The binder covered a mostly helical surface of hemerythrin from Orenia, where aromatic and aliphatic side chains lay among acidic and basic ones. It was an antibody Fv, made of a heavy and a light variable domain.

Target sequence: MFIKWADDFNIGIELIDRQHQEIFRQTNNFLKKLEKNKDNREKSTETVEHLFYFLSDYFVTHFNDEEELQLKYKYPKYERHKEIHQNFIRKINKIKYEFFDEEESIDELVEIITDKIMEWLINHIAEEDTKISEYIKTHDIK

Starting design: VH: QVQLQQSGPELVRPGVSVKISCKGSGYTESDLIMHWVKQSHAESLEWIGVIVPSFDYINYNQKFKDKATMTVDISSSTAYLELARLTSEDSAIYYCARPRGANSAFAYWGQGTLVTVSS VL: DIVMTQTPKFLLVSAGDKVTITCKASQSIDGFITWYQQKPGQSPKLLIYYASKRQTGVPDRFTGSGYGTDFTFTISTVQAEDLAVYFCQQVLMTPYTFGGGTKVEIK

Structure prediction before any mutation:
């Protein structure tokens, strides 16, 4: 299984676009590693744990960079966008703690990554991040 | 049983660099996520950063970005912290630490490496 | 950076006393706070994670509570062996900042 990047996910801001692509690249690297190790439960668990560590930390970095850009251009929906970001970070961290405590199924965690986390990201790009780029284009005269 | 064994104390002069090692055991070589923490005195702990080798990913606390370099030798299950251009403010105990599982609660700590920068 | 304000800095208590330590976060961290004990000459030891969950092997006298910005760590009946510095740490967003520590001494 693999999650395909599409060029229409680019919002036209080089740093942000590269960070979005990196999330896709690393998620696909993870899926490839899982397939390689599917008969080794210990390695599969380790791979999932490492992905959640990377995602929870990388999303914070990515959101901070995005929010700095919003502040630079005085994006009017900054506070709402920041709240959306913080709620997502809380959700990822909650999953990290539940997986540790519950020994969840690897298949269930992969489904969460592909169908929840990555779907959230694609929708967030389309619905929220593109509006930042549109705002900058129409207000970047100064 | 996870164990983290750090290299011994360092006594150095200002301006040099030191490289601290942290050898892990009790888990696979690919599971070498490592955090580093500085303790300047009994009531001062600071998070330096995290290295996630399986994703070629490093995140430094901005305060330490120009001071610290984290690396990993996967074949020896050893993480390293290099501290550059040492001053007296770098004198501290340095710990490696890691969580159990995916959470960020540091369940495992090395014994600490004392770095003393003398004049 | 999320600032963790830990109080008090120092407690001198008798064996059997209740110890209460607080941490306030500069913004909401839900329950993503960890508490450590560091005895003299030792590495920090994880006691409490996710605000209120005890690490395996940690005695029942150690408890944590709170949600959002205000957190409390309690030793219900302090023992001589509990002489240590106690730290909180937020673990929601990097950098994972620590509180300033609380030194607990037993008279």
């Amino acid at each position: 299984m693999f999650i395909k990047w599409a060029d229409d996910f680019n919002i036209g801001i080089e740093l942000i676009d590269r960070q979005h692509q990196e999330i896709f690249r690393q998620t696909n690297n993870f899926l490839k590693k899982l397939e390689k190790n599917k008969d080794n439960r210990e390695k599969s668990t380790e791979t999932v744990e490492h992905l959640f560590y990377f995602l929870s930390d990388y999303f914070v970095t990515h959101f901070n960079d995005e929010e700095e850009l919003q502040l630079k251009y005085k994006y009017p929906k900054y506070e709402r966008h920041k709240e959306i970001h913080q709620n997502f970070i809380r959700k990822i961290n909650k999953i990290k703690y539940e997986f540790f405590d519950e020994e969840e199924s690897i298949d269930e965690l992969v489904e969460i990554i592909t169908d929840k986390i990555m779907e959230w990201l694609i929708n967030h790009i389309a619905e929220e991040d593109t509006k930042i780029s549109e705002y900058i284009k129409t207000h970047d005269i100064k | 049983q996870v164990q983290l064994q750090q290299s011994g104390p360092e006594l150095v002069r200002p301006g040099v660099s030191v490289k601290i090692s942290c050898k892990g055991s009790g888990y696979t070589e690919s599971d070498l996520i490592m955090h580093w923490v500085k303790q300047s005195h009994a009531e001062s702990l600071e998070w330096i950063g995290v290295i996630v080798p399986s994703f070629d990913y490093i995140n430094y606390n901005q305060k330490f970005k120009d001071k610290a370099t984290m690396t990993v030798d996967i074949s020896s299950s050893t993480a390293y912290l290099e501290l550059a251009r040492l001053t007296s403010e770098d004198s501290a105990i340095y710990y490696c630490a890691r969580p159990r599982g995916a959470n960020s609660a540091f369940a495992y700590w090395g014994q600490g490496t004392l770095v003393t920068v003398s004049s | 950076d999320i600032v963790m304000t830990q109080t008090p800095k120092f407690l001198l208590v008798s064996a059997g006393d209740k110890v209460t330590i607080t941490c306030k976060a500069s913004q909401s961290i839900d329950g993503f706070i960890t508490w450590y004990q560091q005895k003299p000459g030792q590495s920090p030891k994880l006691l409490i994670y996710y605000a209120s969950k005890r690490q395996t092997g940690v005695p029942d006298r150690f408890t944590g509570s709170g949600y959002g910005t205000d957190f409390t760590f309690t030793i219900s009946t302090v023992q001589a062996e509990d002489l240590a510095v106690y730290f909180c740490q937020q673990v929601l967003m990097t950098p994972y900042t620590f509180g300033g520590g609380t030194k607990v001494e037993i008279k």

Binder residues carry the prefix H: or L: and are numbered sequentially along each chain, not by an antibody scheme; target residues have no prefix. At the start, the heavy chain lay over Glu46, His50, Tyr53 and Phe54, the light chain reached Ile89, Arg90, Asn93 and Tyr97, and both met Asp57. Every structure and binding outcome here is a computed prediction, with no affinity measurement behind it.

## Mutant 1: CDR-H1 and CDR-H2

Modeling suggested that H:Ile33Met with H:Phe55Leu greatly loosened binding relative to the starting design. H:Ile33 had rested against His50 and Tyr53, and the H:Phe55 ring had nestled among Gln26, Phe30, His50, Leu51 and Phe54. The mutant could not be placed reliably. Both replacements were still hydrophobic, so shape probably mattered, although neither could be blamed alone.

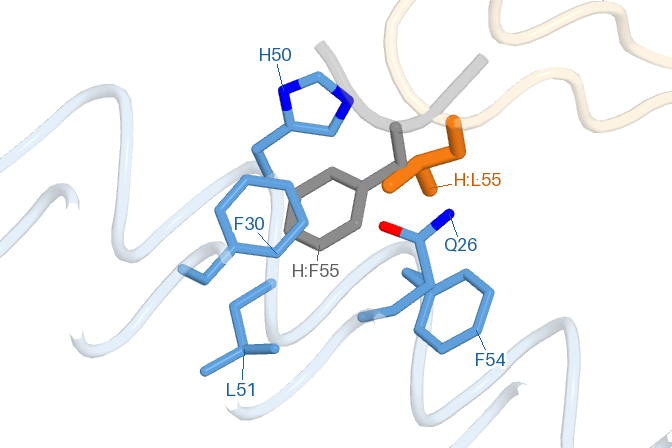
H:Phe55Leu near Gln26, Phe30, His50, Leu51 and Phe54, with the old side chain gray, the new one orange and target residues blue. Only one of the repeated predictions is pictured each time, with dashes for its possible hydrogen bonds; the text counts only contacts that most of the models share.

## Mutant 2: CDR-H1

There was reason to expect that H:Ser30Asn left binding about as strong as before. Serine had hydrogen-bonded to Glu46, whereas asparagine made no lasting contact. Elsewhere, H:Val52 met Tyr53 and H:Ser104 gained a backbone hydrogen bond with Tyr97, while L:Thr94 lost its bond to Asp57. These shifts may have balanced out, and the starting design was retained.

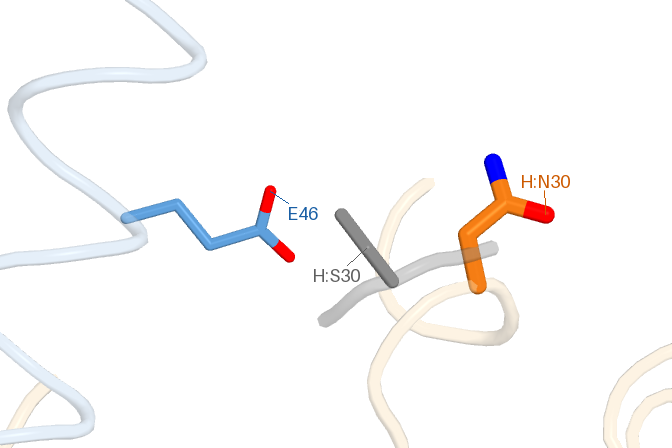
H:Ser30Asn beside Glu46.

## Mutant 3: CDR-H1 and CDR-L3

Compared with the starting design, H:Ser30Asp with L:Met93Gln was predicted to be far worse. No dependable complex emerged. Aspartate would have put a negative charge beside Glu46, and glutamine a polar amide where methionine had touched the hydrophobic Val60 and Ile89. Either mismatch could have contributed.

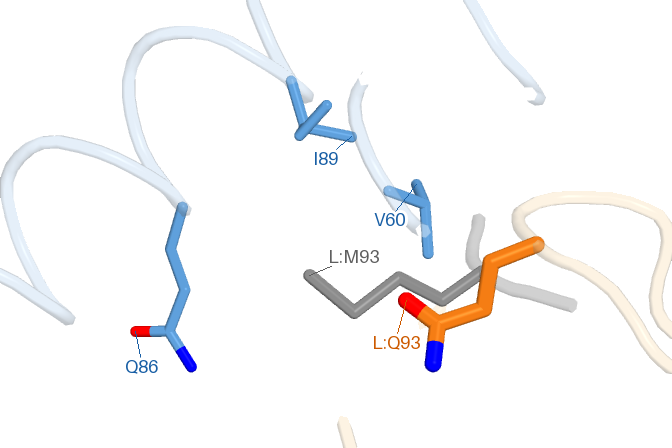
L:Met93Gln with Val60, Gln86 and Ile89.

## Mutant 4: CDR-H1

For modeled binding, H:Ser30Leu was detrimental. Leucine leaned against Lys43 instead of bonding to Glu46. H:Thr28 gained contact with Glu46, but H:Asp31 lost its backbone bond and packing there, and H:Asn59 lost packing against Asp57. Since asparagine had given up the serine's bond harmlessly, these wider shifts seemed the likelier cause.

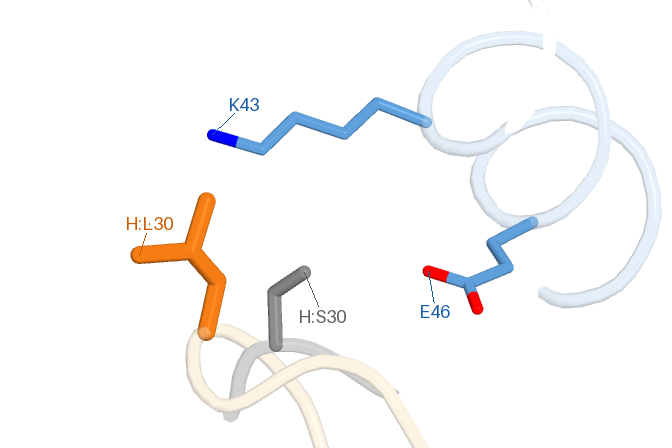
H:Ser30Leu with Lys43 and Glu46.

## Mutant 5: CDR-L3

The modeled complex suggested that L:Thr94Ser tightened binding greatly. Serine kept the hydrogen bond to Asp57, and L:Tyr96 now bonded to that carboxylate too. Removing threonine's methyl group may have let both hydroxyls settle around it. Contacts of H:Phe55 with Phe30 and L:Tyr49 with Tyr97 lapsed, apparently at an affordable cost. This mutant became the best design so far and the parent of those that followed.

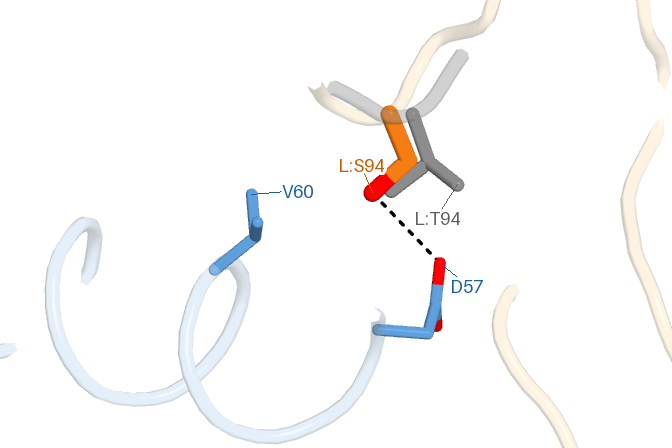
L:Thr94Ser with Asp57 and Val60.

## Mutant 6: CDR-H1

H:Thr28Ser with H:Asp31Lys was expected to make binding weaker than in the best design so far. H:Thr28 had hydrogen-bonded to Glu46, which serine only grazed. H:Asp31 had made a backbone bond with Glu46, despite their like charges, and a hydrogen bond to His50. Lysine might seem a natural partner for glutamate, but it formed no stable contact. A new bond from L:Lys53 to Tyr97 evidently did not compensate.

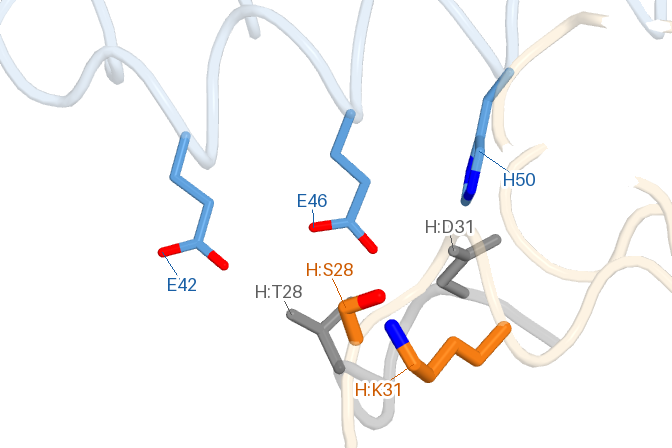
H:Asp31Lys and H:Thr28Ser with Glu42, Glu46 and His50.

## Mutant 7: CDR-H1

Against the best design so far, H:Asp31Gly was computed to be roughly equivalent. Glycine only brushed Glu46 and His50, while L:Tyr49 regained contact with Tyr97. Relief from charge repulsion may have offset the lost hydrogen bonds. Aspartate thus seemed dispensable, but the substitution was not carried forward.

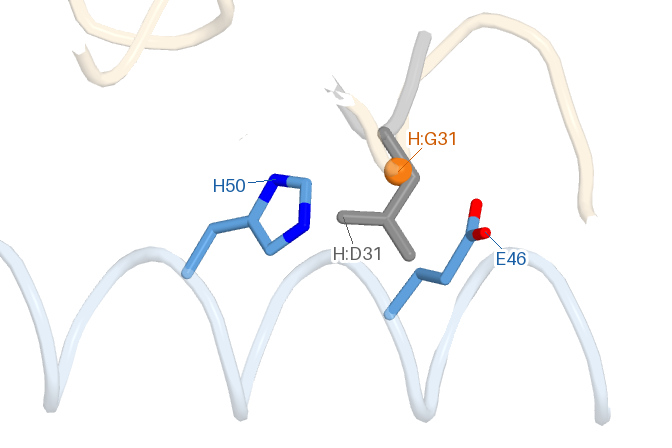
H:Asp31Gly with Glu46 and His50.

## Mutant 8: CDR-H1 and CDR-L3

In the predictions, H:Asp31Thr with L:Leu92Gln was highly detrimental to binding. The mutant's position on the target was uncertain. L:Leu92 had lain against Ile89, Arg90 and Asn93, a nonpolar contact that glutamine might have reproduced poorly. The tolerance of glycine at H:31 pointed toward the light-chain change, but branched threonine could have caused trouble of its own.

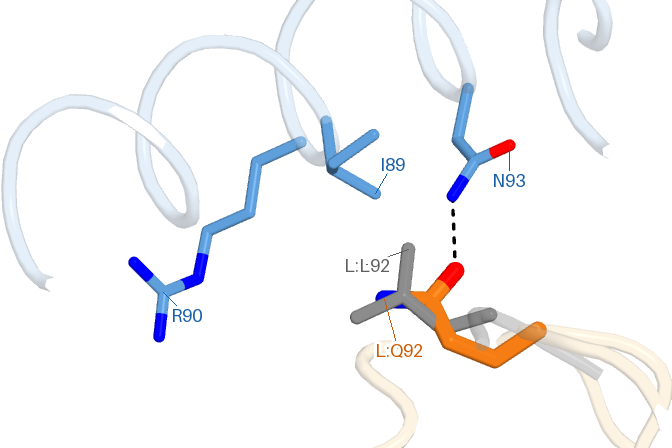
L:Leu92Gln with Ile89, Arg90 and Asn93.

## Mutant 9: CDR-H3 and CDR-L1

Modeling suggested that H:Gly101Tyr with L:Asp30Ala loosened binding severely. No trustworthy arrangement was found. H:Gly101 had just skimmed Glu49 and Tyr53, and a large ring might have crowded that space or distorted the loop. Alanine, meanwhile, could not keep the salt bridge from L:Asp30 to Arg90. The two effects were not separated.

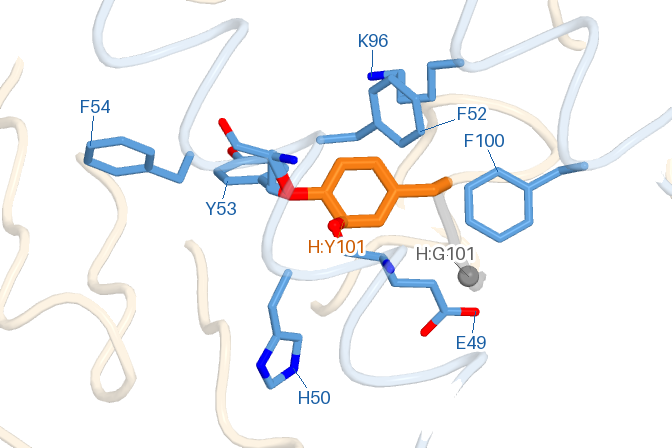
H:Gly101Tyr among Glu49, His50, Phe52, Tyr53, Phe54, Lys96 and Phe100.

## Mutant 10: CDR-L3

There was reason to expect much weaker binding from L:Leu92Tyr. Leucine's packing against Ile89, Arg90 and Asn93 gave way to a backbone hydrogen bond with Asn93. Farther off, L:Lys53 touched Tyr97 and H:Asp31 drew away from Glu46. This single substitution implied that the site suited a compact aliphatic side chain much better than a long, flat ring.

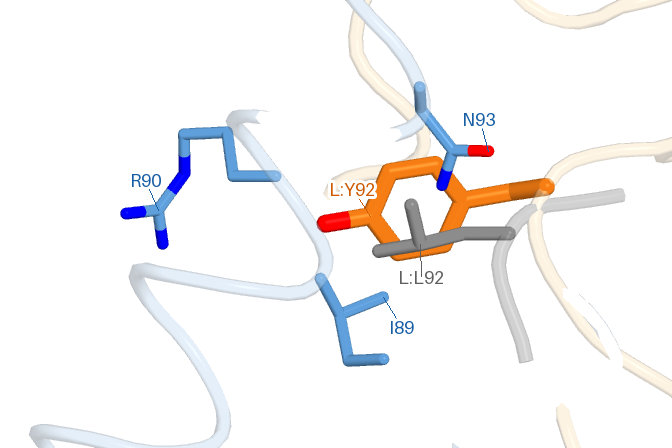
L:Leu92Tyr with Ile89, Arg90 and Asn93.

## Mutant 11: CDR-H1 and CDR-H2

H:Ser30Asn with H:Tyr57Leu was predicted to bind far worse than the best design so far. The model could not settle on a complex. H:Tyr57 had lain against Phe54, Asp57 and Tyr58 while hydrogen-bonding to Asp57 and Thr61, and leucine offered neither ring nor hydroxyl. Because H:Ser30Asn alone had been neutral in the starting design, losing the tyrosine was the probable cause.

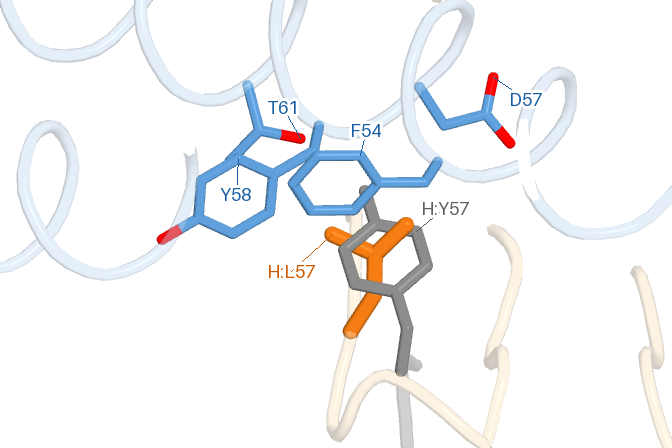
H:Tyr57Leu with Phe54, Asp57, Tyr58 and Thr61.

## Mutant 12: CDR-L1

For computed binding, L:Asp30Thr was strongly detrimental. Threonine still touched Arg90, but the salt bridge was gone, and no other contact changed. The negative charge therefore seemed to be what mattered, which could also help explain the result with alanine in mutant 9.

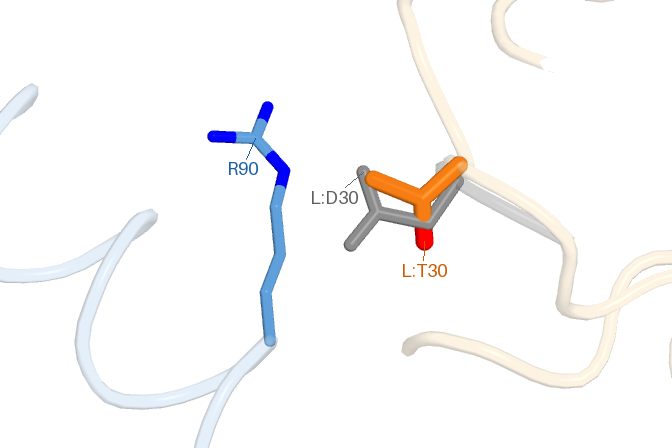
L:Asp30Thr beside Arg90.

## Mutant 13: CDR-H1 and CDR-L3

The prediction for H:Asp31His with L:Leu92Asp was that binding loosened drastically. No credible binding geometry emerged. Histidine brought a ring to the position facing Glu46 and His50. Aspartate might have paired with Arg90, but it also replaced leucine's nonpolar surface beside Ile89 with a charge that is costly to bury. Their separate shares remained unknown.

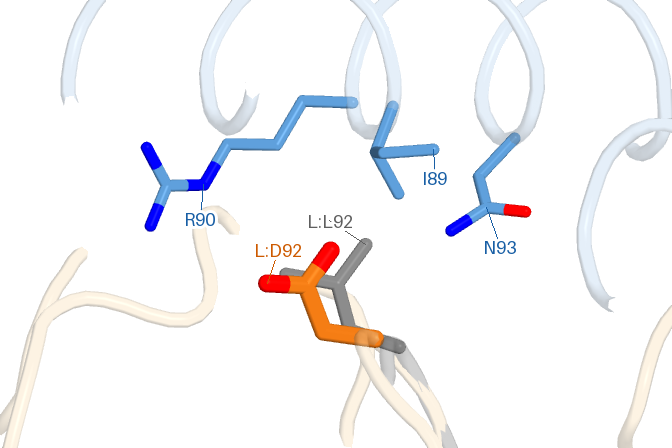
L:Leu92Asp with Ile89, Arg90 and Asn93.

## Mutant 14: CDR-H3 and CDR-L3

H:Ala102Phe with L:Leu92Glu was expected to make binding much weaker. This complex could not be modeled with confidence. The small H:Ala102 had fitted against Glu49 and Lys96, where phenylalanine might have lacked room. Glutamate again removed leucine's hydrophobic contact, in line with the earlier results at L:92, though it was not tested alone.

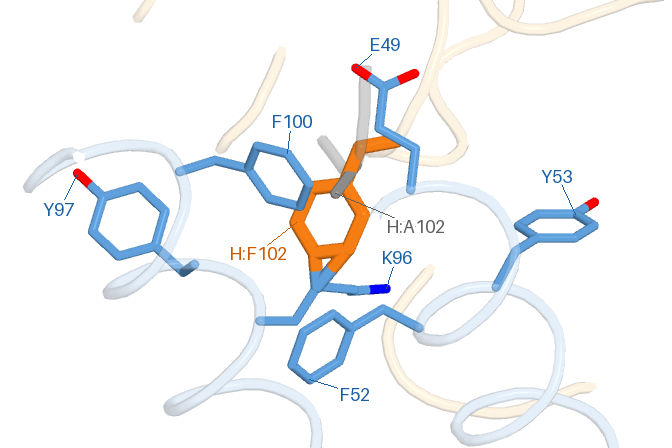
H:Ala102Phe among Glu49, Phe52, Tyr53, Lys96, Tyr97 and Phe100.

## Mutant 15: CDR-H2

Compared with the best design so far, H:Ser54Asp with H:Phe55Tyr was predicted to bind better. Aspartate gave up serine's backbone bond with Lys33 but kept the hydrogen bond to His50 and pressed against that ring. Tyrosine preserved phenylalanine's contacts with Gln26, His50, Leu51 and Phe54. H:Tyr57 gained a bond to the Asp57 backbone, while H:His35 let go of Tyr53.

The loop may have seated more snugly, but the contacts did not clearly explain the gain or assign it to either substitution. Both were carried forward with L:Thr94Ser.

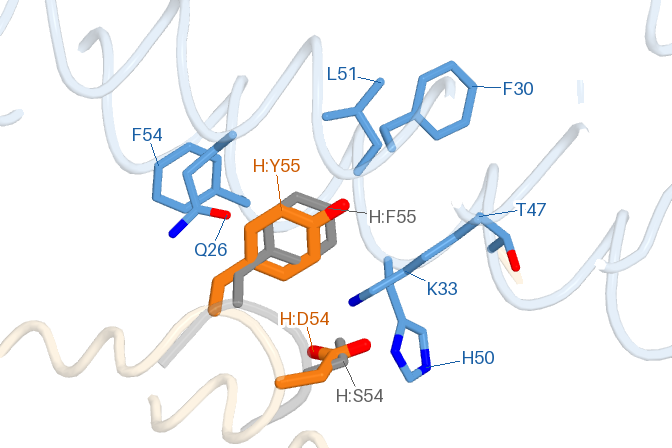
H:Phe55Tyr and H:Ser54Asp with Gln26, Phe30, Lys33, Thr47, His50, Leu51 and Phe54.

## Mutant 16: CDR-H3

For predicted binding, H:Asn103Arg with H:Ala105Asp was beneficial. H:Asn103 had made a backbone bond with Tyr53 and touched Phe100; arginine lay against Tyr97 instead. H:Ala105 had made no persistent contact, whereas aspartate touched Tyr97 and hydrogen-bonded to it, including through backbone. H:Ser104 and L:Phe32 also engaged Tyr97, and L:Tyr50 bonded to Glu98, while H:Ser30 released Glu46.

Tyrosine offers both a broad ring and a hydroxyl, and surrounding it with packing and polar partners plausibly produced the gain. The pair shared the credit and joined the best design so far.

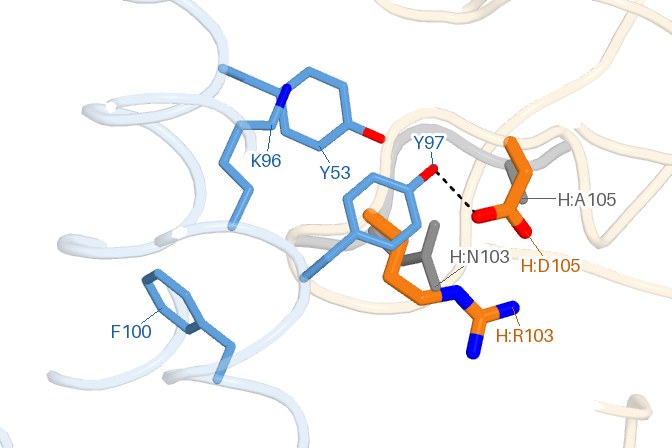
H:Asn103Arg and H:Ala105Asp with Tyr53, Lys96, Tyr97 and Phe100.

## Mutant 17: CDR-H2 and CDR-H3

The modeled complex suggested that H:Tyr55Arg with H:Pro99Phe loosened binding greatly. Arginine retained none of tyrosine's contacts with Gln26, His50, Leu51 and Phe54, while phenylalanine touched Tyr53 as proline had. H:Tyr57 lost its bond to Thr61, and H:Asp105 its bonds to Tyr97. A flexible, charged side chain probably suited the largely nonpolar patch poorly, but replacing proline could also have reshaped CDR-H3.

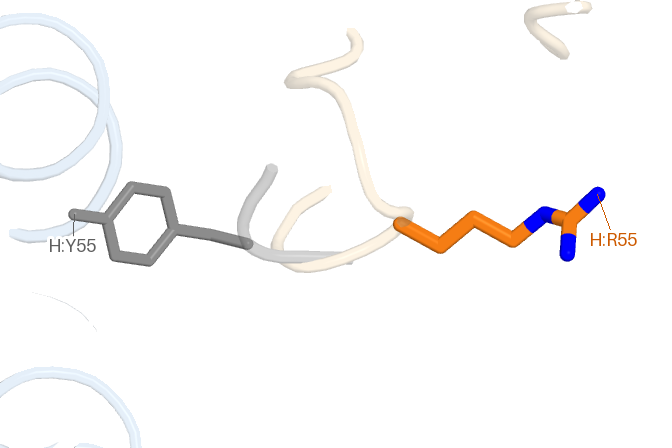
H:Tyr55Arg, with the old binder laid onto the new pose and no target residue close enough to be drawn.

## What the predictions favored

The best design overall was mutant 16, which combined L:Thr94Ser, H:Ser54Asp, H:Phe55Tyr, H:Asn103Arg and H:Ala105Asp. Its interface was modeled confidently, and it was predicted to bind far better than the starting design.

Final design: VH: QVQLQQSGPELVRPGVSVKISCKGSGYTESDLIMHWVKQSHAESLEWIGVIVPDYDYINYNQKFKDKATMTVDISSSTAYLELARLTSEDSAIYYCARPRGARSDFAYWGQGTLVTVSS VL: DIVMTQTPKFLLVSAGDKVTITCKASQSIDGFITWYQQKPGQSPKLLIYYASKRQTGVPDRFTGSGYGTDFTFTISTVQAEDLAVYFCQQVLMSPYTFGGGTKVEIK

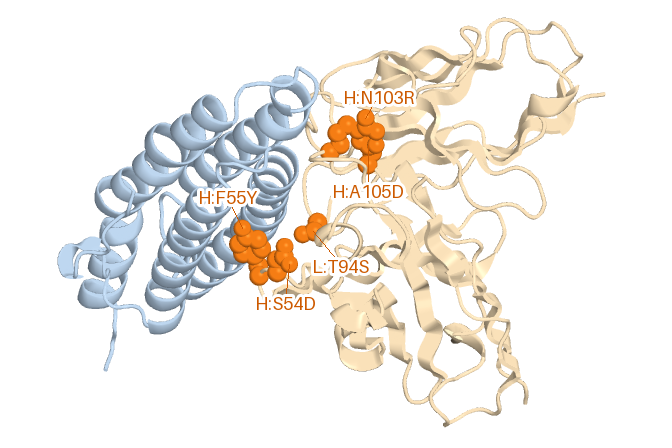
The whole final complex, with the target pale blue, the binder pale orange and side chains that differ from the start shown as orange spheres.

The predictions favored aromatic rings over the target's central helix: one at H:55 against His50, Leu51 and Phe54, and tyrosine at H:57 reaching Asp57, Tyr58 and Thr61. Aspartate at H:54, bonded to His50, accompanied an improvement. Asp57 was best served by hydrogen-bond donors, with small serine at L:94 alongside L:Tyr96 and H:Asn59.

On the neighboring helix, the models favored a negative charge at L:30 for Arg90, leucine at L:92 against Ile89, and the H:Arg103 and H:Asp105 pair around Tyr97. Hydrophobic H:Ile33 and L:Met93 and small H:Gly101 and H:Ala102 also appeared worth keeping, although they were changed only in pairs. H:30 and H:31, near Glu46, tolerated some changes but yielded no gain.

The clearest things to avoid were losing the Arg90 salt bridge, a bulky ring at L:92 and leucine at H:30. Paired substitutions further cautioned against removing the CDR-H2 rings, putting polar side chains at L:92 or L:93, and adding large aromatics to CDR-H3.